# Editing a nanobody against the CRISPR protein Cmr5

Target, CRISPR type III-B/RAMP module-associated protein Cmr5 from Alphaproteobacteria: MSPRSLDQERARHALDQIRILEQRGTPGKYVSYVKALPAAILANGLGQALATELATQDAAHKKLVEQVTDWLRQAPSSPFSQCMTPKDLLESIFQSDQRAYVWAQAEAIAYIGWLKKLAVAFLDGPASENTKAAGDGG

Starting nanobody: EVQLVESGGGLVQTGDSLRLSCAASGSSLGSDLPAWFRQAPGKQRELVARVKEDGSANYADFAKVRFTISRDTAKQTVYLQMSSLRPEDTAVYYCAVKVDLEAYWGQGTQVTVSS

The predicted pose of the binder on its target:
């Protein structure tokens, strides 16, 4: 009868996402980008930070913005459940009132905190570090 | 081009069951991520159910017990099985598919639940 806490739900969603990357391959500098994203959100705000992630054609940035969008649209009591894509999310954030915007930013930071911790634990180990350091030239 | 056509909507009574279908073309339902949304008059469109990247289903709270999303990849069809319908389920139901960063939407099918 006791539901899981919101933080447990964030962690479970983040773990599922990290497990997919572990199984299917981690895009380039994904771990570096997930480590940097919380600070970018705090410095520039959620909307600008996500728009910056979308502006690149890099697979790692795309994956990260997709993961944040996926959580924000399905998080309990989310005002963004109508969103399907990161573009939908940005439009909704820019049109939202202050309460919804503050919720979205706080929620994104909390969720990305889990992505970061789990990415380091599962993707950034000694074997992962060797793979990351052995990148191909284009 | 991805095309989605919903069907199976209609007028039903409280407590009835209804199955919505969505015929998809130009999409691979084995790899592309289908979803159902609904929109009641005067309200925002909201998620009902979706298939996640790992293949499992995710449901809105109102749908968790009463609704089931499924797919038949041989028929390229997505289903929403709805049971124990209530008047508040009255809405236009939309099928959607996410392909990479793009969303494709059907035109919607009306479901009306009378008391």
């Amino acid at each position: 009868m006791s539901p899981r806490s919101l933080d447990q739900e964030r962690a479970r969603h983040a773990l599922d996402q990290i497990r997919i990357l572990e199984q299917r391959g981690t895009p380039g500098k994904y771990v570096s980008y997930v480590k940097a994203l919380p600070a970018a959100i705090l410095a520039n705000g959620l909307g600008q930070a996500l728009a910056t992630e979308l502006a690149t054609q890099d697979a790692a940035h795309k994956k990260l913005v997709e993961q944040v969008t996926d959580w924000l649209r399905q998080a309990p009591s989310s005002p963004f459940s109508q969103c399907m894509t990161p573009k939908d999310l940005l439009e909704s954030i820019f049109q939202s009132d202050q309460r919804a915007y503050v919720w979205a930013q706080a929620e994104a930071i909390a969720y990305i905190g889990w992505l970061k911790k789990l990415a380091v634990a599962f993707l950034d180990g000694p074997a992962s570090e060797n793979t990351k350091a052995a990148g191909d030239g284009g | 081009e991805v095309q989605l056509v919903e069907s199976g909507g209609g007028l039903v009574q409280t407590g009835d069951s209804l199955r919505l279908s969505c015929a998809a073309s130009g999409s691979s339902l084995g790899s592309d991520l289908p979803a159902w949304f609904r929109q009641a008059p005067g309200k925002q469109r909201e998620l009902v159910a979706r298939v996640k990247e790992d293949g499992s289903a995710n449901y809105a709270d109102f749908a968790k017990v009463r609704f089931t999303i499924s797919r038949d990849t041989a028929k390229q069809t997505v289903y929403l099985q709805m049971s124990s319908l209530r008047p508040e389920d009255t809405a236009v139901y939309y099928c959607a598919v996410k392909v990479d960063l793009e969303a494709y939407w059907g035109q919607g099918t009306q479901v009306t639940v009378s008391s």

The site is largely helical, with a loop running from target Ser81 to Thr85. At the start, the binder's Ala35, Phe37, Ala96, Ala103 and Trp105 gather around target Met84. CDR2 meets the target near Ile20 and Asp70, while CDR3 reaches Lys62, Glu66 and Lys87. Numbering is sequential along each chain, with no antibody scheme applied.

Every structure and binding effect described here is computed, not measured. Each design is made from the best one so far, called the template, and compared with it.

## 1. Binder position 102

With tyrosine in place of Glu102, predicted binding goes down. The CDR3 glutamate forms a salt bridge with target Lys87, which a neutral ring cannot reproduce. That loss may matter, but the variant has no reliable pose in which to check.

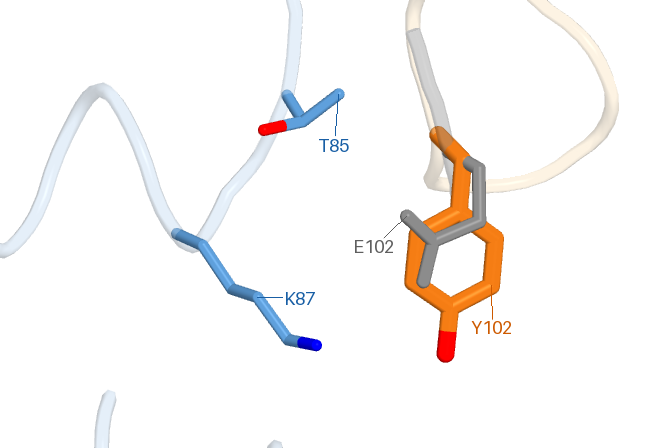
Tyrosine in place of Glu102, overlaid on the template's pose near target Thr85 and Lys87, with the old side chain gray, the new one orange and target residues blue. Only one of the repeated predictions is pictured each time, with dashes for its possible hydrogen bonds; the description keeps to bonds found in a majority of the models.

## 2. Binder position 52

The design with serine in place of Lys52 is the weaker predicted binder. This CDR2 lysine only grazes target Gln74, and the variant cannot be placed with confidence. So light a contact does little to explain the drop.

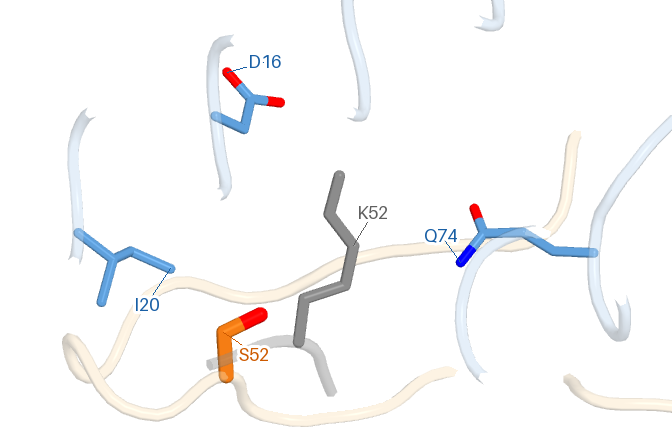
Serine in place of Lys52, with target Asp16, Ile20 and Gln74.

## 3. Binder position 54

With asparagine in place of Asp54, we'd expect stronger binding than the template's. The CDR2 aspartate rests against target Ile20, whereas asparagine only brushes it, so packing is an unlikely cause. Removing a negative charge near target Asp16 is a plausible one. Asn54 joins the template.

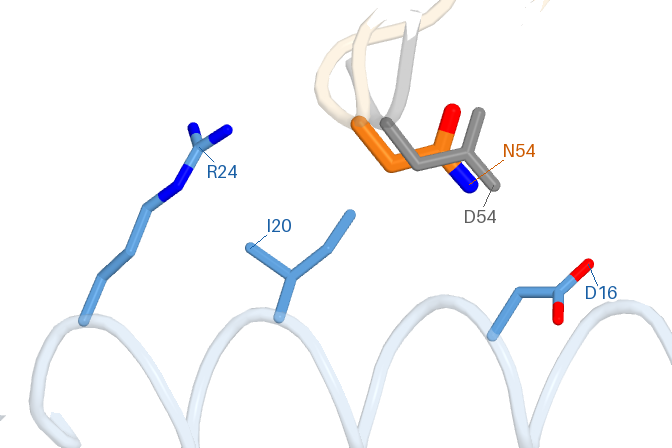
Asparagine in place of Asp54, with target Asp16, Ile20 and Arg24.

## 4. Binder positions 50 and 54

Modelled binding deteriorates with glycine in place of Arg50 and tyrosine in place of Asn54. Arg50, in CDR2, makes a salt bridge with target Asp70, hydrogen-bonds to Gln74 and lies against the like-charged Arg73. Glycine keeps none of this. Tyr54 settles against target Ile20 and Arg24, while binder Glu53 leaves Ile20 and nears the negative target Glu66. Either edit could be responsible.

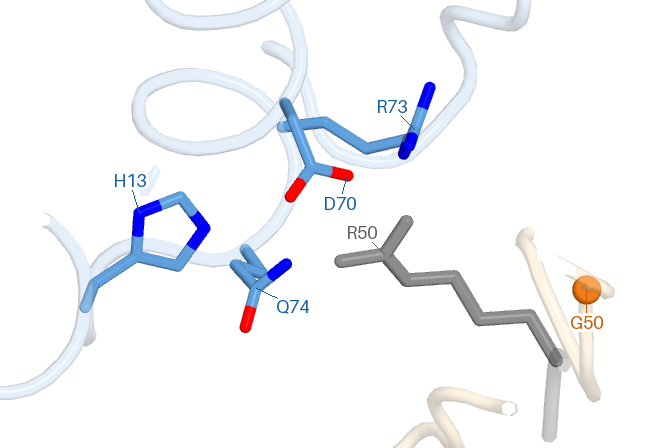
Glycine in place of Arg50, with target His13, Asp70, Arg73 and Gln74.

## 5. Binder position 98

There is reason to expect that phenylalanine in place of Lys98 makes binding much weaker. The CDR3 lysine pairs with target Glu66 and lies along Thr85. No dependable pose emerges for the variant, but a ring with no polar group is probably a poor neighbour for that glutamate.

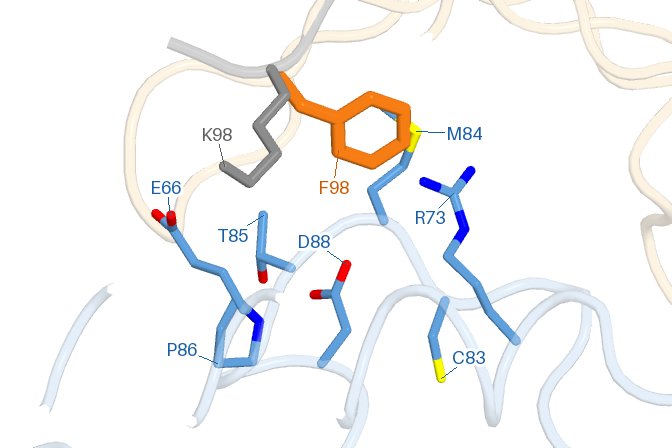
Phenylalanine in place of Lys98, overlaid on the template's pose near target Glu66, Met84 and Thr85.

## 6. Binder position 54

Per the model, tyrosine in place of Asn54 moves binding downward. Where asparagine skims target Ile20, tyrosine presses against Arg19, Ile20 and Gln23 and hydrogen-bonds to Gln23. The added contacts do not explain a loss, though the ring may be too bulky here. This edit alone is unfavorable, so design 4 cannot establish the value of binder Arg50.

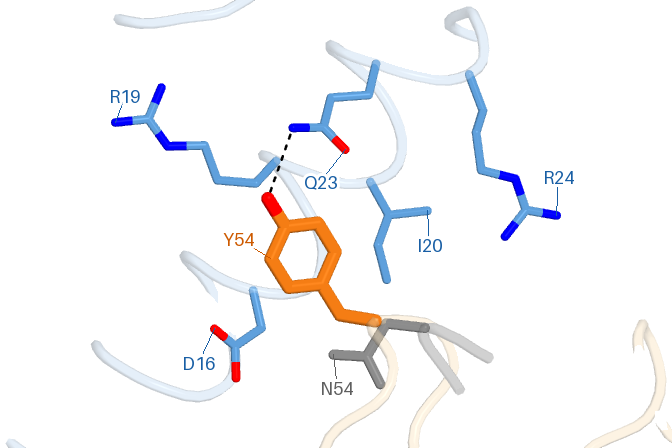
Tyrosine in place of Asn54, with target Arg19, Ile20 and Gln23.

## 7. Binder position 56

If you put threonine in place of Ser56, predicted binding goes up. Neither residue makes lasting contact with the target, so contacts offer no explanation. The branched side chain might steady CDR2.

Thr56 is carried forward alongside Asn54. In the updated template, Asn54 hydrogen-bonds to target Asp16.

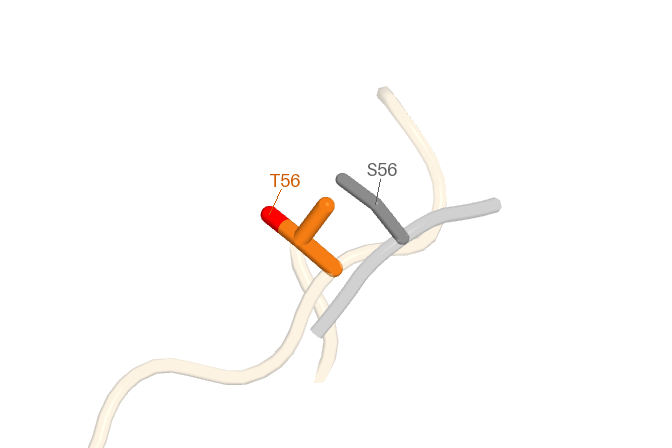
Threonine in place of Ser56, with no target residue close enough to draw.

## 8. Binder positions 100 and 101

The design with asparagine in place of Asp100 and glycine in place of Leu101 is a far weaker predicted binder. In the template's CDR3, Asp100 forms a salt bridge with target Lys62, although it also sits near the like-charged Glu66. Leu101 nestles against target Lys62, Glu66 and Pro86. The edits remove both a charge and a hydrophobic side chain, and the variant's position on the target is uncertain.

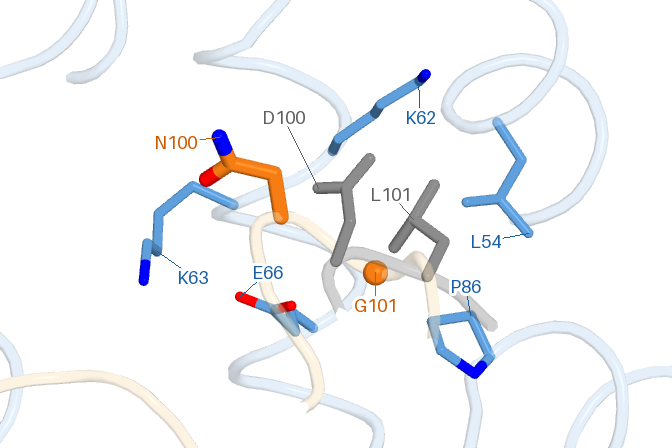
Asparagine in place of Asp100 and glycine in place of Leu101, with target Lys62, Glu66 and Pro86.

## 9. Binder positions 54 and 102

With glycine in place of Asn54 and aspartate in place of Glu102, we'd expect much weaker binding than the template's. Glycine gives up the hydrogen bond to target Asp16 and may loosen CDR2. Asp102 forms a salt bridge with target Lys87, whereas Glu102 in this template only grazes Thr85. The new bridge does not rescue the pair, whose separate effects are unknown.

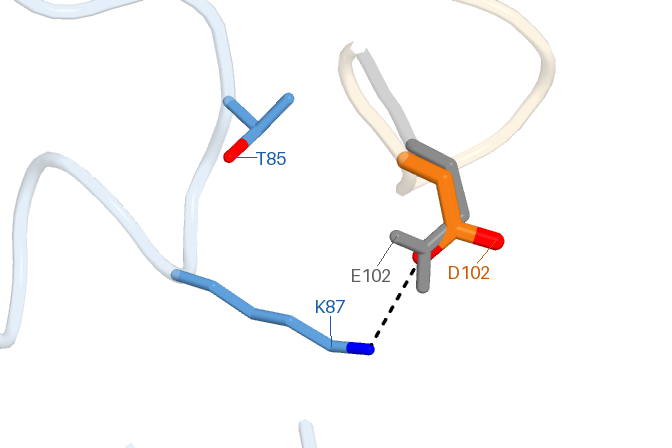
Aspartate in place of Glu102, with target Thr85 and Lys87.

## 10. Binder position 98

Modelled binding deteriorates sharply with phenylalanine in place of Lys98, this time in the template carrying Thr56. Here the lysine lies against target Met84 as well as Thr85 and still pairs with Glu66. As in design 5, the variant has no reliable pose, again suggesting that Glu66 needs a polar partner.

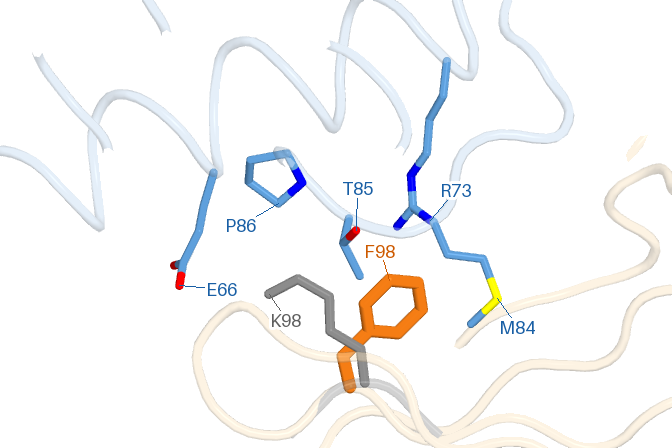
Phenylalanine in place of Lys98, with target Glu66, Met84 and Thr85.

## 11. Binder position 52

There is reason to expect that serine in place of Lys52 makes binding much weaker in this template. Lysine lightly touches target Asp70 and Gln74, while serine holds no persistent contact. Together with design 2, this suggests that length and positive charge near Asp70 matter more than those faint contacts imply.

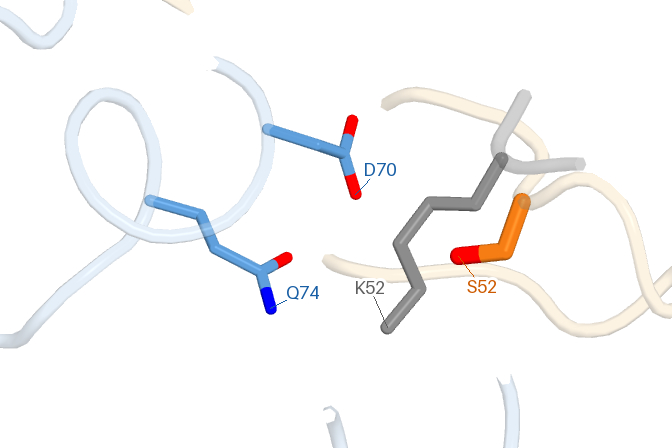
Serine in place of Lys52, with target Asp70 and Gln74.

## 12. Binder position 96

Per the model, tyrosine in place of Ala96 moves binding steeply downward. This CDR3 alanine sits directly against target Met84. Tyrosine probably crowds the space the methionine occupies, although the variant's pose is too uncertain to show a clash.

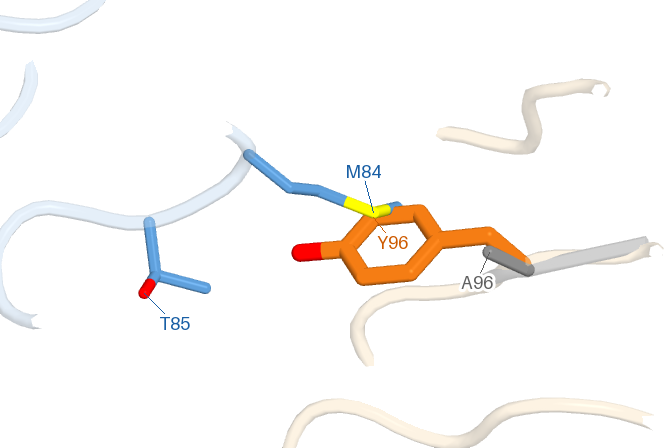
Tyrosine in place of Ala96, overlaid on the template's pose near target Met84 and Thr85.

## 13. Binder position 100

If you put asparagine in place of Asp100, predicted binding goes down. The salt bridge with target Lys62 disappears, leaving only a glancing contact with Glu66, and binder Asn54 comes to rest on target Ile20. The bridge appears to be worth more than relief from repulsion by Glu66. The larger drop in design 8 suggests that binder Leu101 contributes too.

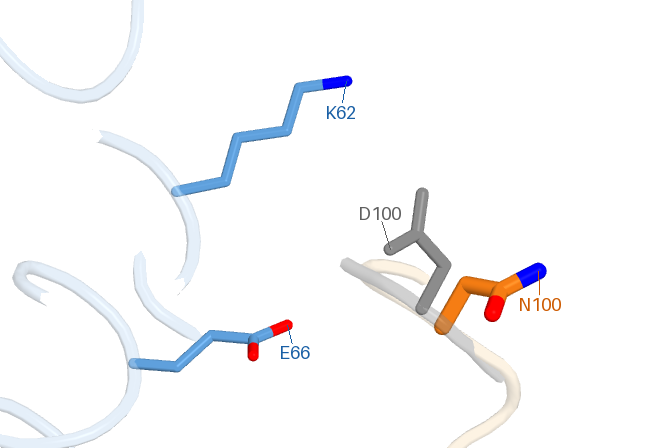
Asparagine in place of Asp100, with target Lys62 and Glu66.

## 14. Binder positions 33 and 98

The design with glycine in place of Leu33 and tyrosine in place of Lys98 is predicted to bind about as well as the template. Tyr98 trades the salt bridge with target Glu66 for a hydrogen bond and lies against Glu66, Met84, Thr85 and Pro86. In CDR1, Leu33 only skims target Met84, and glycine skims Met84 and Arg73. CDR2 also shifts, with Arg50 leaving target Asp70 and Gln74 for the backbone of Ser81.

The hydroxyl may give Glu66 the partner that phenylalanine cannot, though Gly33 could also be compensating. Neither edit is kept.

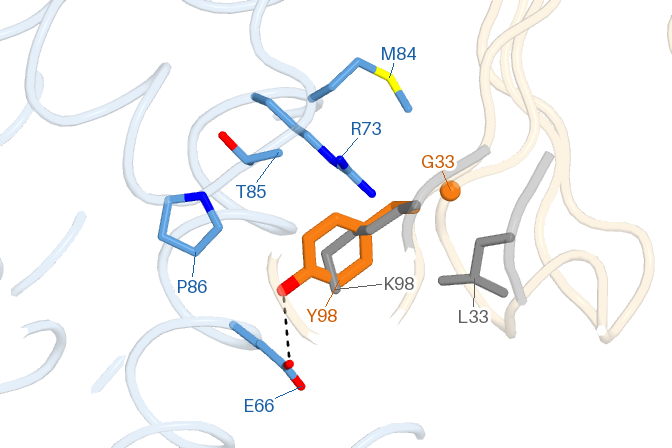
Glycine in place of Leu33 and tyrosine in place of Lys98, with target Glu66, Arg73, Met84, Thr85 and Pro86.

## 15. Binder positions 52 and 54

With arginine in place of Lys52 and aspartate in place of Asn54, we'd expect far weaker binding than the template's. The template's lysine brushes target Asp70 and Gln74, and its asparagine bonds to Asp16, but the variant cannot be placed reliably. Aspartate undoes design 3 and may be repelled by Asp16. Arginine keeps the positive charge, and its own effect is unknown.

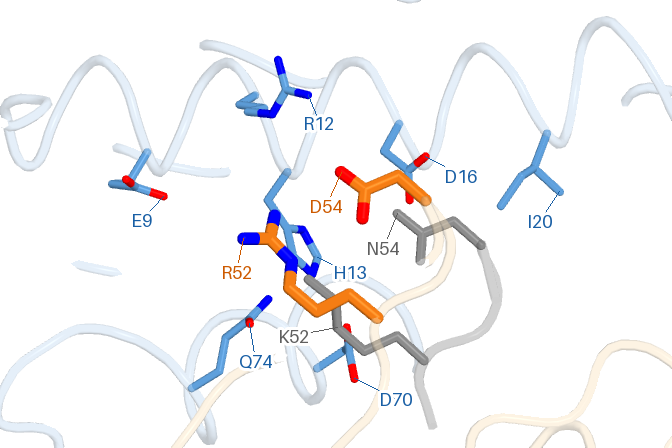
Arginine in place of Lys52 and aspartate in place of Asn54, with target Asp16, Ile20, Asp70 and Gln74.

## 16. Binder position 53

Modelled binding deteriorates greatly with methionine in place of Glu53. Both side chains rest on target Ile20, but only the CDR2 glutamate forms salt bridges with Arg24 and Lys63. Elsewhere, binder Arg50 loses its bonds to target Asp70 and Gln74, and binder Ala96 loses touch with Met84. The likely lesson is that hydrophobic contact cannot replace an acid beside these basic residues.

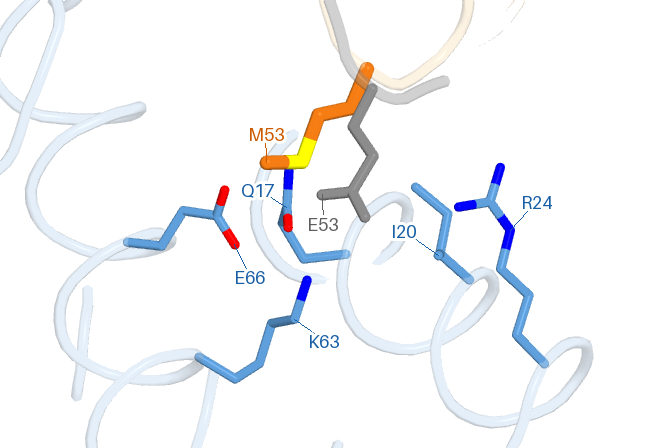
Methionine in place of Glu53, with target Ile20, Arg24 and Lys63.

## 17. Binder positions 34 and 54

There is reason to expect that serine in place of Pro34, together with threonine in place of Asn54, makes binding stronger. Position 34, in CDR1, has no lasting target contact before or after. Thr54 drops the hydrogen bond to target Asp16 and just touches Ile20.

Binder Leu33 and Ala35 now press against target Met84, even as binder Asp32 nears the like-charged Glu66. Binder Arg50 gives up its bonds to target Asp70 and Gln74, and binder Glu53 leaves Ile20. Removing proline may let CDR1 fit around Met84, but neither edit is tested alone. Both are kept.

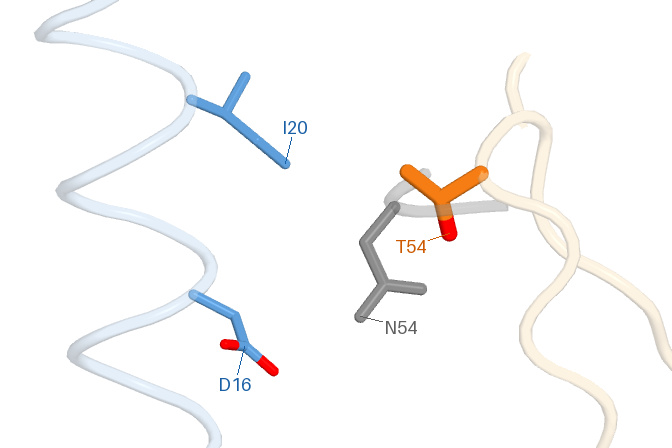
Threonine in place of Asn54, with target Asp16 and Ile20.

## The final design

Design 17 is the best overall, differing from the start by Ser34, Thr54 and Thr56. Its predicted binding is far stronger than the starting nanobody's, and its interface is modelled with moderate confidence.

Final sequence: EVQLVESGGGLVQTGDSLRLSCAASGSSLGSDLSAWFRQAPGKQRELVARVKETGTANYADFAKVRFTISRDTAKQTVYLQMSSLRPEDTAVYYCAVKVDLEAYWGQGTQVTVSS

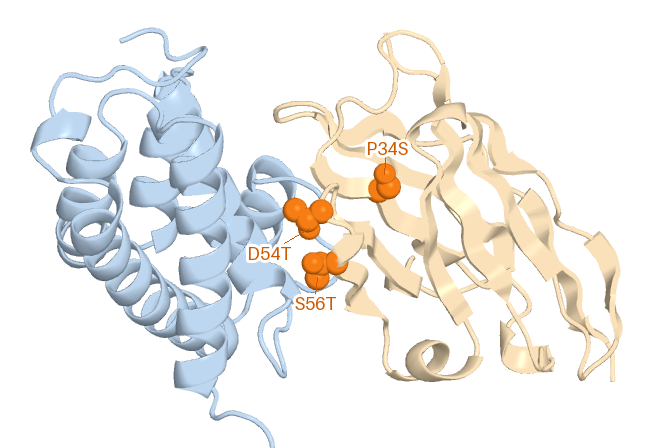
The final complex, with the target pale blue, the binder pale orange and side chains that differ from the start shown as orange spheres.

## What this target wants

The predictions favor a close, nonpolar fit around target Met84, supplied by binder Leu33, Ala35, Phe37, Ala96 and Ala103, with a small side chain at 96. Binder Leu101 adds a hydrophobic contact at target Pro86.

Around this patch, they favor matched charges. Binder Glu53 pairs with target Arg24, Asp100 with Lys62, and Glu102 with Lys87. Binder Lys52 ends up paired with target Asp70 and hydrogen-bonded to Gln74, taking over from Arg50, which still lies against target Arg73. Binder position 98 appears to need a hydrogen-bond donor for target Glu66: lysine serves, and tyrosine is tolerated alongside Gly33.

At the edge of the site, the predictions favor a modest, neutral, polar residue at binder position 54 and threonine at 56. They argue against aspartate or tyrosine at 54, serine at 52, tyrosine at 96, phenylalanine at 98, and the neutral replacements tried for the acids at 53, 100 and 102.